# A helical minibinder against the N-terminal domain of DjlA

The starting design is a 70-residue, three-helix minibinder, modeled against a protein containing the N-terminal domain of the co-chaperone DjlA.

Target sequence: MFGLFKKRANRAMSEIKKFDKRDLAEAVVNAAYLIAYADGELESSEKAKIDQVLRANPVLSNFQSELNAIASTIIAQLEADIDIGRRAALRQIADVKGDQRECEDVLDVAVAIARADGEIEPAEVEMLKQIAEALGLRYDA

Starting design: QRFEDYSPEQQAEIRGLRAEIERLIARLPPEKRGEYRRKLEAAEERARDAAAYLLLLYRLRRKARAVLAQ

Helix 3 makes most of the contact. Its A51, L54, L55 and Y58 lie along the target helix running from S45 to Q52, and its L56 meets target A116. Farther along, binder R61, R62 and R65 pair with target E43, D39 and E46. From helix 2, R46 hydrogen-bonds to the backbone of target D117, while K39 joins K63 of helix 3 in pairing with target E121, close to the like-charged binder E35. Helix 1 supplies a salt bridge from E13 to target K49.

All structures and effects here are computed, and none has been confirmed by experiment. Each round mutates the parent sequence, meaning the best design up to that point, and is judged against it.

## Round 1: Y58H

As far as binding the target goes, Y58H is predicted to be detrimental. The parent's tyrosine rests against target S45 and K49, whereas the histidine variant has no reliable placement. A smaller, more polar ring probably covers the lysine's aliphatic stem less well. Y58 stays.

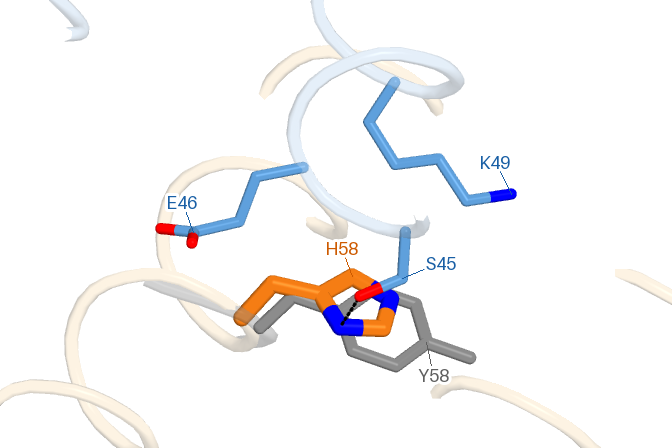
Y58H beside target S45, E46 and K49, with the old side chain in gray, the new one in orange and target residues in blue. The close-ups each come from a single predicted structure, whose polar contacts are dashed; the text follows the consensus of the predictions, so the two can differ.

## Round 2: A51F

Per the model, A51F moves binding downward from the parent sequence. The alanine's methyl group touches target Q52, and with phenylalanine the docking becomes uncertain. The helices may approach too closely here to admit a ring, and alanine is kept.

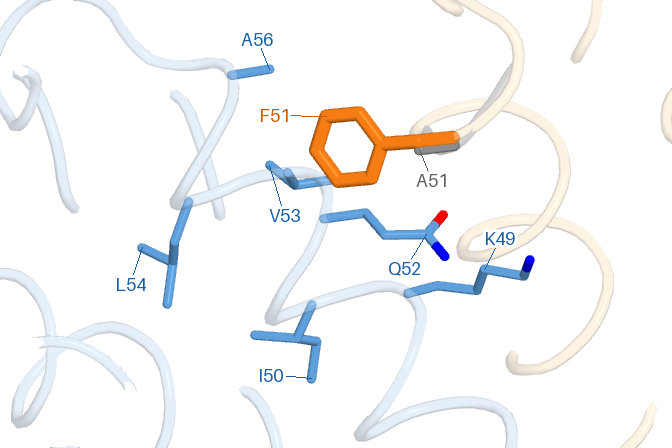
A51F laid onto the parent's pose, near target K49, Q52, V53 and A56.

## Round 3: L60I

When L60I is modeled, the complex is stabilized. The leucine in helix 3 has no consistent partner, but isoleucine reaches target D117. Elsewhere, binder R46 gains hydrogen bonds to the backbone of target K6 and R115, and binder R48 to that of G3. Moving the side-chain branch nearer the backbone may subtly reseat the helix. L60I enters the parent sequence.

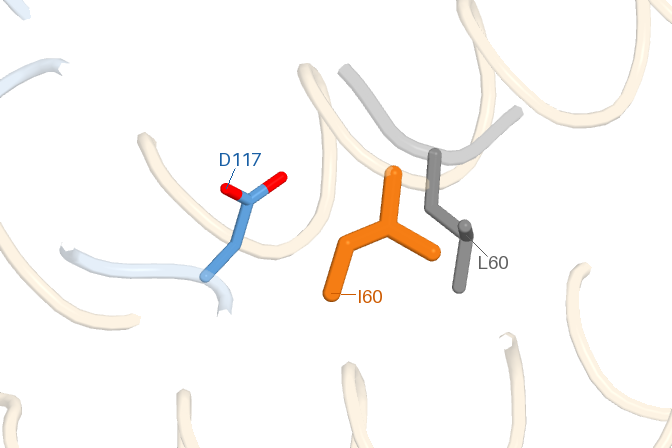
L60I beside target D117.

## Round 4: Y58Q

Applied to this binder, Y58Q is predicted to be strongly detrimental. Glutamine replaces the ring lying on target S45 and K49, and no dependable pose emerges. Its amide can hydrogen-bond but offers little nonpolar surface, which suggests that polarity alone does not serve this site. The mutation is dropped.

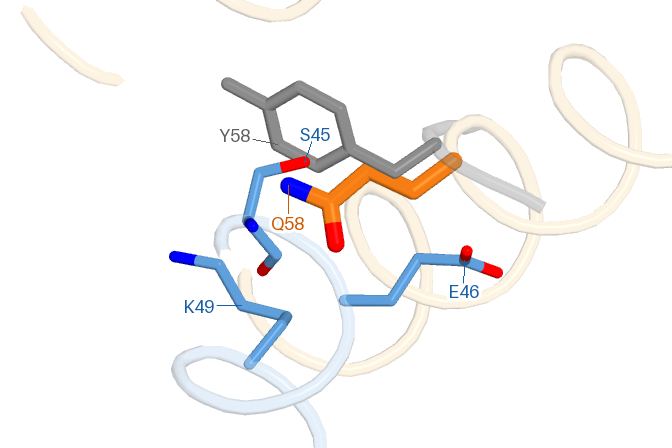
Y58Q with target S45, E46 and K49.

## Round 5: Y58V

For the Y58V variant, the modeled interface binds much worse. The binder again lacks a settled position. Valine is hydrophobic, but it is probably too short to span target S45 and K49 as tyrosine does, and it is a weak helix former. The parent sequence is unchanged.

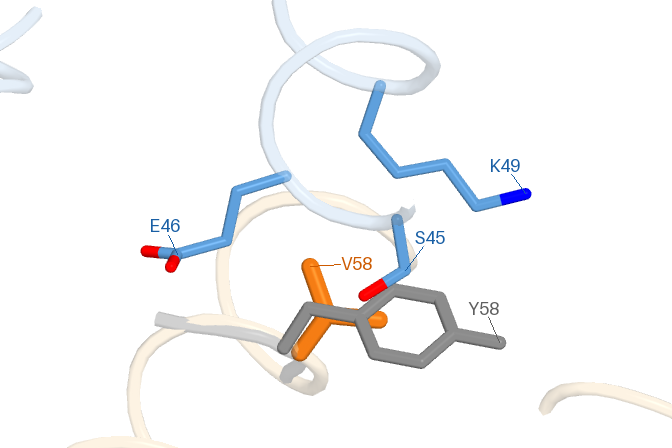
Y58V with target S45, E46 and K49.

## Round 6: K39R/R48E

In terms of predicted binding, K39R/R48E is beneficial. Binder K39 already touches target D117 and pairs with E121. Arginine keeps these contacts, adds a salt bridge to D117 and hydrogen-bonds to the backbone of D117 and E119, as its broad guanidinium group is well equipped to do.

In the binder's loop, E48 gives up the arginine's hydrogen bond to target G3, stays against L4 and F5, and also meets K6. Binder R59 loses a hydrogen bond to the backbone of target I113. Both mutations are carried forward, with their separate contributions unknown.

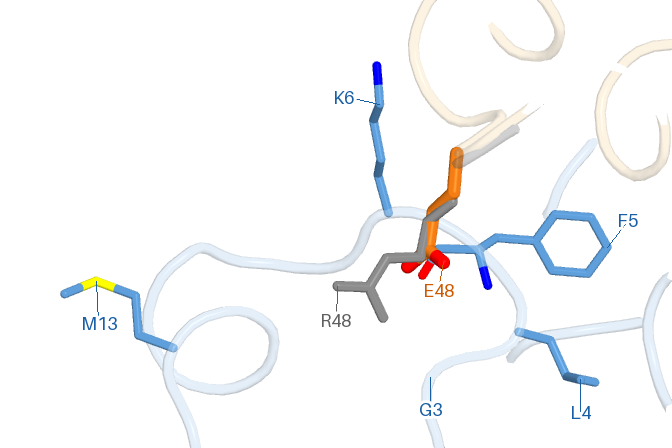
R48E beside target G3, L4, F5 and K6.

## Round 7: L55V/R59I

According to the model, binding falls sharply after L55V/R59I. In the parent, L55 nestles among target E46, K49 and I50, while R59 touches E46 and pairs with D117 and E124. The variant cannot be placed with confidence. It shortens a central hydrophobic side chain and removes a complementary charge, and either could be responsible. Neither mutation is kept.

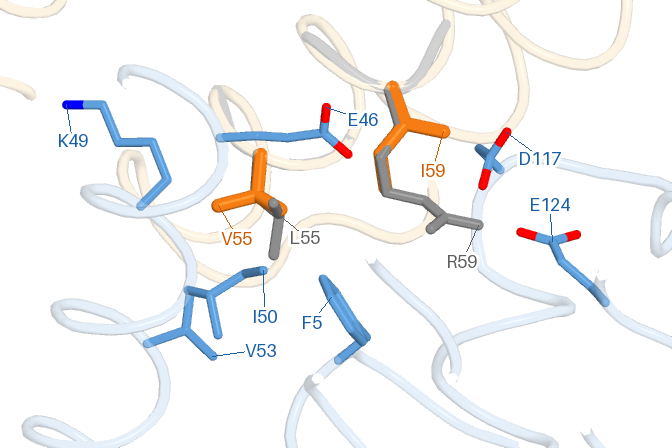
L55V/R59I laid onto the parent's pose, near target E46, K49, I50, D117 and E124.

## Round 8: E13Q

When E13Q is modeled, the complex is greatly destabilized. Glutamine has nearly the shape of glutamate but cannot form its salt bridge with target K49, and the pose becomes unreliable. So conservative a change points to the charge as the important feature. E13 remains.

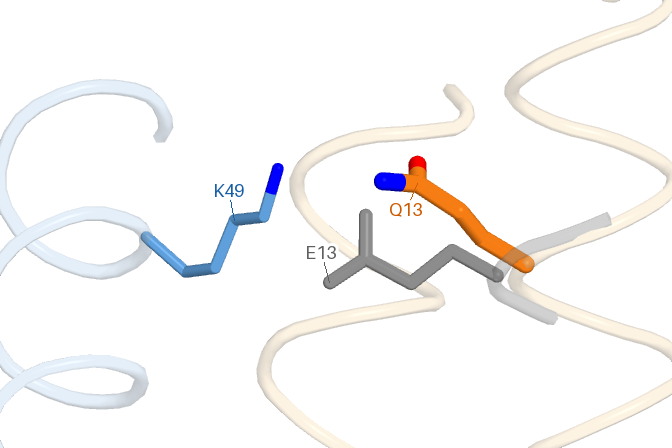
E13Q beside target K49.

## Round 9: L55I

In this binder, L55I is expected to do substantial harm to binding. Leucine fits against target E46, K49 and I50, but its isomer yields no trustworthy docking. Size and hydrophobicity are preserved, so shape or helix preference is the likely cause. Isoleucine branches at the beta carbon, as does the valine of round 7. Leucine is retained.

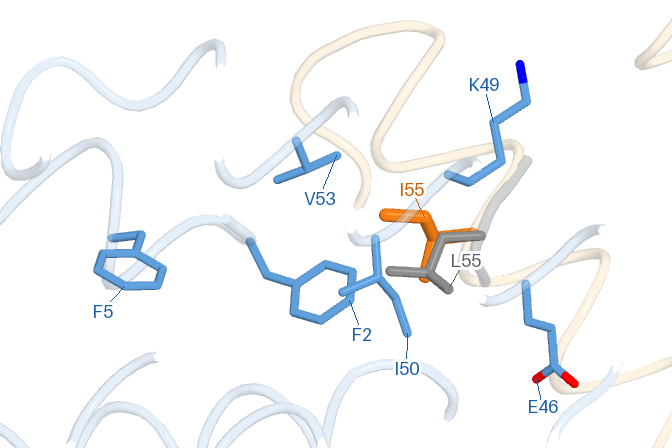
L55I among target F2, F5, E46, K49, I50 and V53.

## Round 10: E13L

The E13L variant is computed to bind far worse. The salt bridge with target K49 disappears, and the binder adopts a different pose in which L13 touches target A76. Together with E13Q, this suggests that the negative charge helps hold the binder in register. The parent sequence stands.

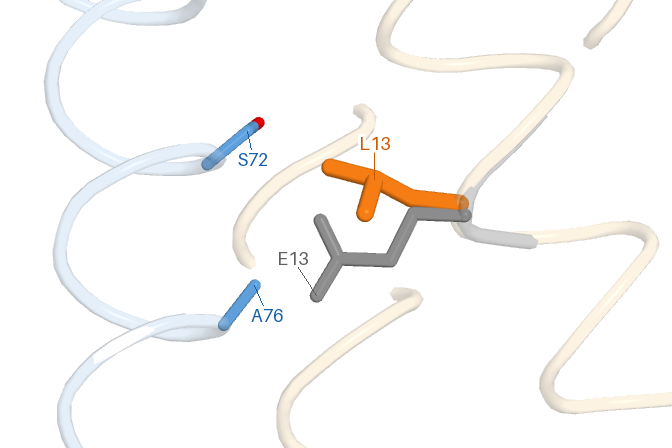
E13L near target S72 and A76, with the old binder laid onto the new pose.

## Round 11: R46Q

As far as predicted binding goes, R46Q is highly detrimental. Binder R46 lies against target A116 and hydrogen-bonds to the backbone of R115, A116 and K6. Glutamine instead engages target K7, which also pairs with binder E45. Meanwhile, binder R39 and L56 lose their packing against target D117, and R39 its hydrogen bond to that residue's backbone. The new contacts apparently cannot make up for a looser hold around D117, and the mutation is discarded.

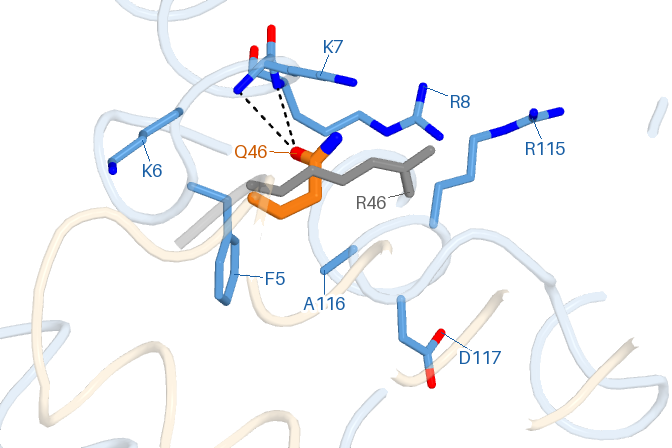
R46Q with target K6, K7, R115, A116 and D117.

## Round 12: R39K/E48Q

Per the model, R39K/E48Q lowers binding relative to the parent sequence. Lysine still touches target D117 and pairs with E121, but loses the arginine's backbone hydrogen bonds and its salt bridge to D117. Binder R59 also loses its bridge to D117, although binder A42 gains a contact there.

Q48 stays against target L4, F5 and K6 and adds hydrogen bonds to the backbone of L4 and F5. The thinner network around D117 is a plausible cause of the decline, though the paired change cannot prove it. R39 and E48 stay.

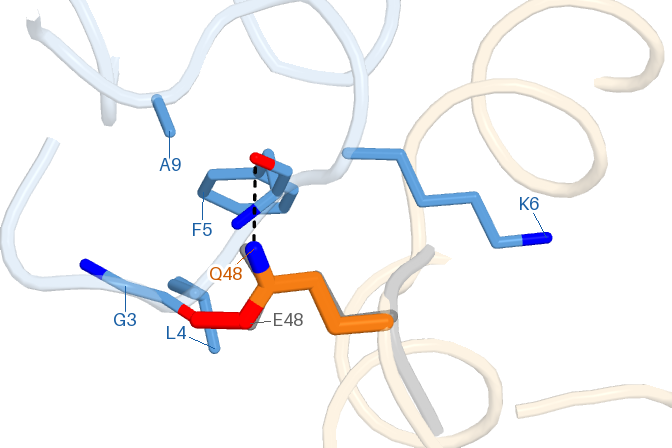
E48Q beside target G3, L4, F5 and K6.

## Round 13: R62I

Modeling R62I leaves the complex much less stable. The arginine pairs with target D39 and E46 and leans on E43, while the isoleucine variant finds no convincing pose. A short hydrocarbon presumably leaves this acidic cluster without a countercharge. R62 is kept.

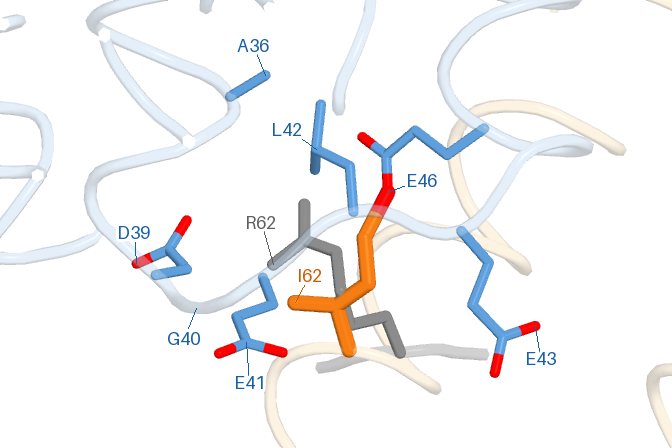
R62I facing target D39, E43 and E46.

## Round 14: R46F/R65N

Applied to the parent sequence, R46F/R65N is predicted to be very detrimental. Phenylalanine cannot donate the arginine's hydrogen bonds to the backbone of target R115 and A116, and asparagine cannot replace the salt bridge from binder R65 to target E43. With the pose uncertain and both sites altered, the loss cannot be assigned to either. Both are discarded.

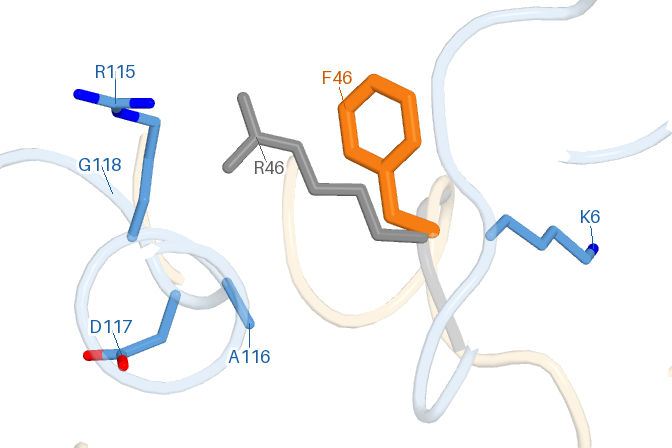
R46F laid onto the parent's pose, near target K6, R115, A116 and D117.

## Round 15: I60F

For the I60F variant, the computed interface is far weaker. Isoleucine sits against target D117, and phenylalanine leaves the binder's position unresolved. Since both leucine and isoleucine allow docking, the ring may be too bulky for this spot or for the binder's own core. I60 remains.

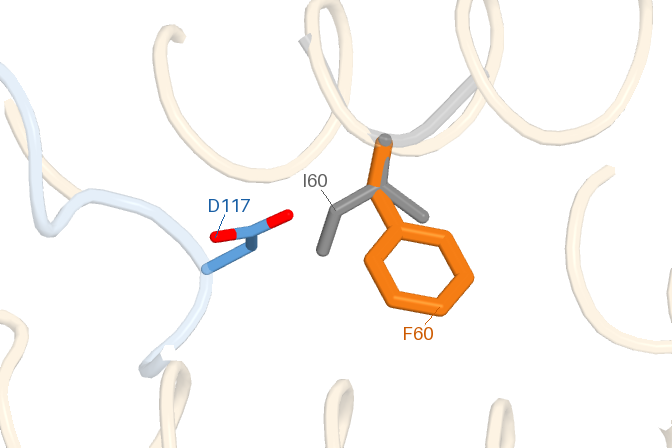
I60F beside target D117.

## Round 16: R46N

For predicted binding to the target, R46N is highly beneficial. Asparagine keeps the contact with target A116 and the hydrogen bond to its backbone, while giving up those to K6 and R115. Binder A42 now meets target D117, and binder A52 and L56 meet target F2. Binder A52 parts from target F5, and binder E48 from F5 and K6.

A short amide may let helix 2 settle closer while still bonding to A116. Glutamine, only one methylene longer, turns toward target K7, so precise geometry seems to matter more than charge. R46N joins the parent sequence.

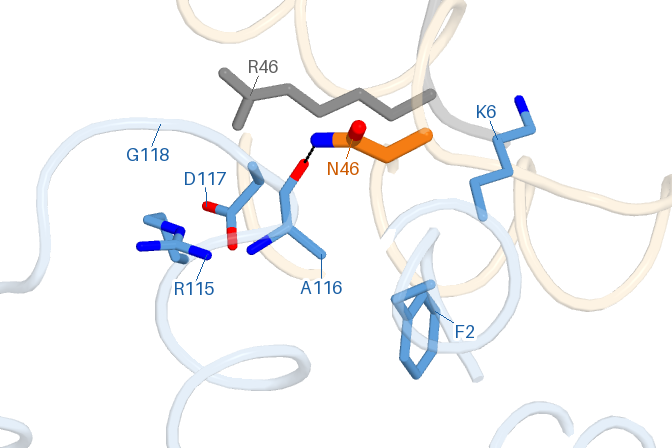
R46N with target F2, K6, R115, A116 and D117.

## Round 17: Y58S

In the model, binding drops steeply after Y58S. Serine touches target E46 in place of the tyrosine's S45 and K49. Binder E48 gains a contact with target G3, but binder A42 and N46 lose their packing against target D117 and A116. A hydroxyl without the ring appears insufficient to keep the binder seated, and tyrosine stays.

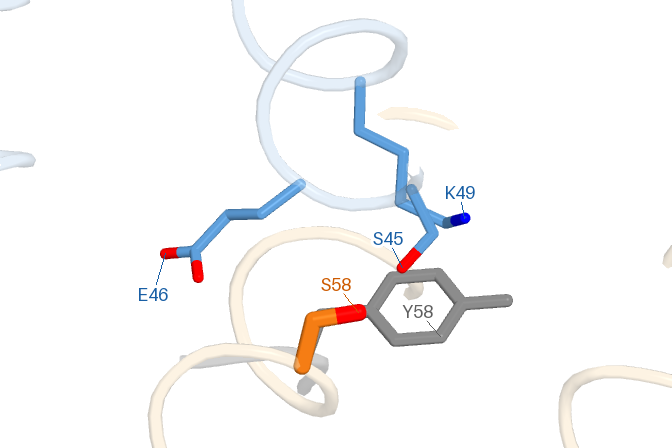
Y58S with target S45, E46 and K49.

## The final design

The best design is that of round 16, which carries K39R/R46N/R48E/L60I. It has a confidently modeled interface and is predicted to bind far better than the start.

Final design: QRFEDYSPEQQAEIRGLRAEIERLIARLPPEKRGEYRRRLEAAEENAEDAAAYLLLLYRIRRKARAVLAQ

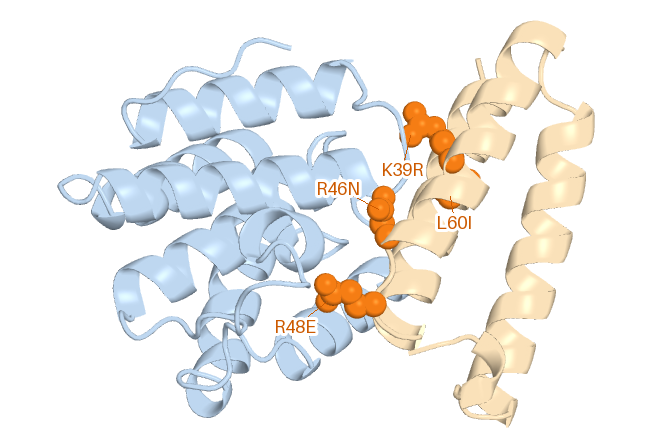
The whole final complex, with the target in pale blue, the binder in pale orange and the side chains that differ from the start as orange spheres.

## What this target wants from a binder

Along the target helix bearing K49, the predictions favor close shape matching: leucine at binder position 55, tyrosine at 58 and a small residue at 51. They also favor glutamate at binder position 13 to pair with that lysine.

The target's acidic patches are best met by long, basic side chains. Binder R62 serves target D39 and E46, while binder R59 and R65 pair with target D117/E124 and E43, respectively, although neither was mutated alone.

Around target A116 and D117, the models prefer asparagine at binder position 46, bonded to the target backbone, and isoleucine at 60. Arginine at 39 fits the same region, but its support comes only from changes paired with position 48, whose glutamate has no steady contact in the final model.

The predictions argue against rings at binder positions 51 and 60, beta branching at 55, smaller replacements for Y58, glutamine at 46, and loss of the charge at 13 or 62. Even isomers and near homologs behave very differently in these models, so chemical similarity alone is a poor guide.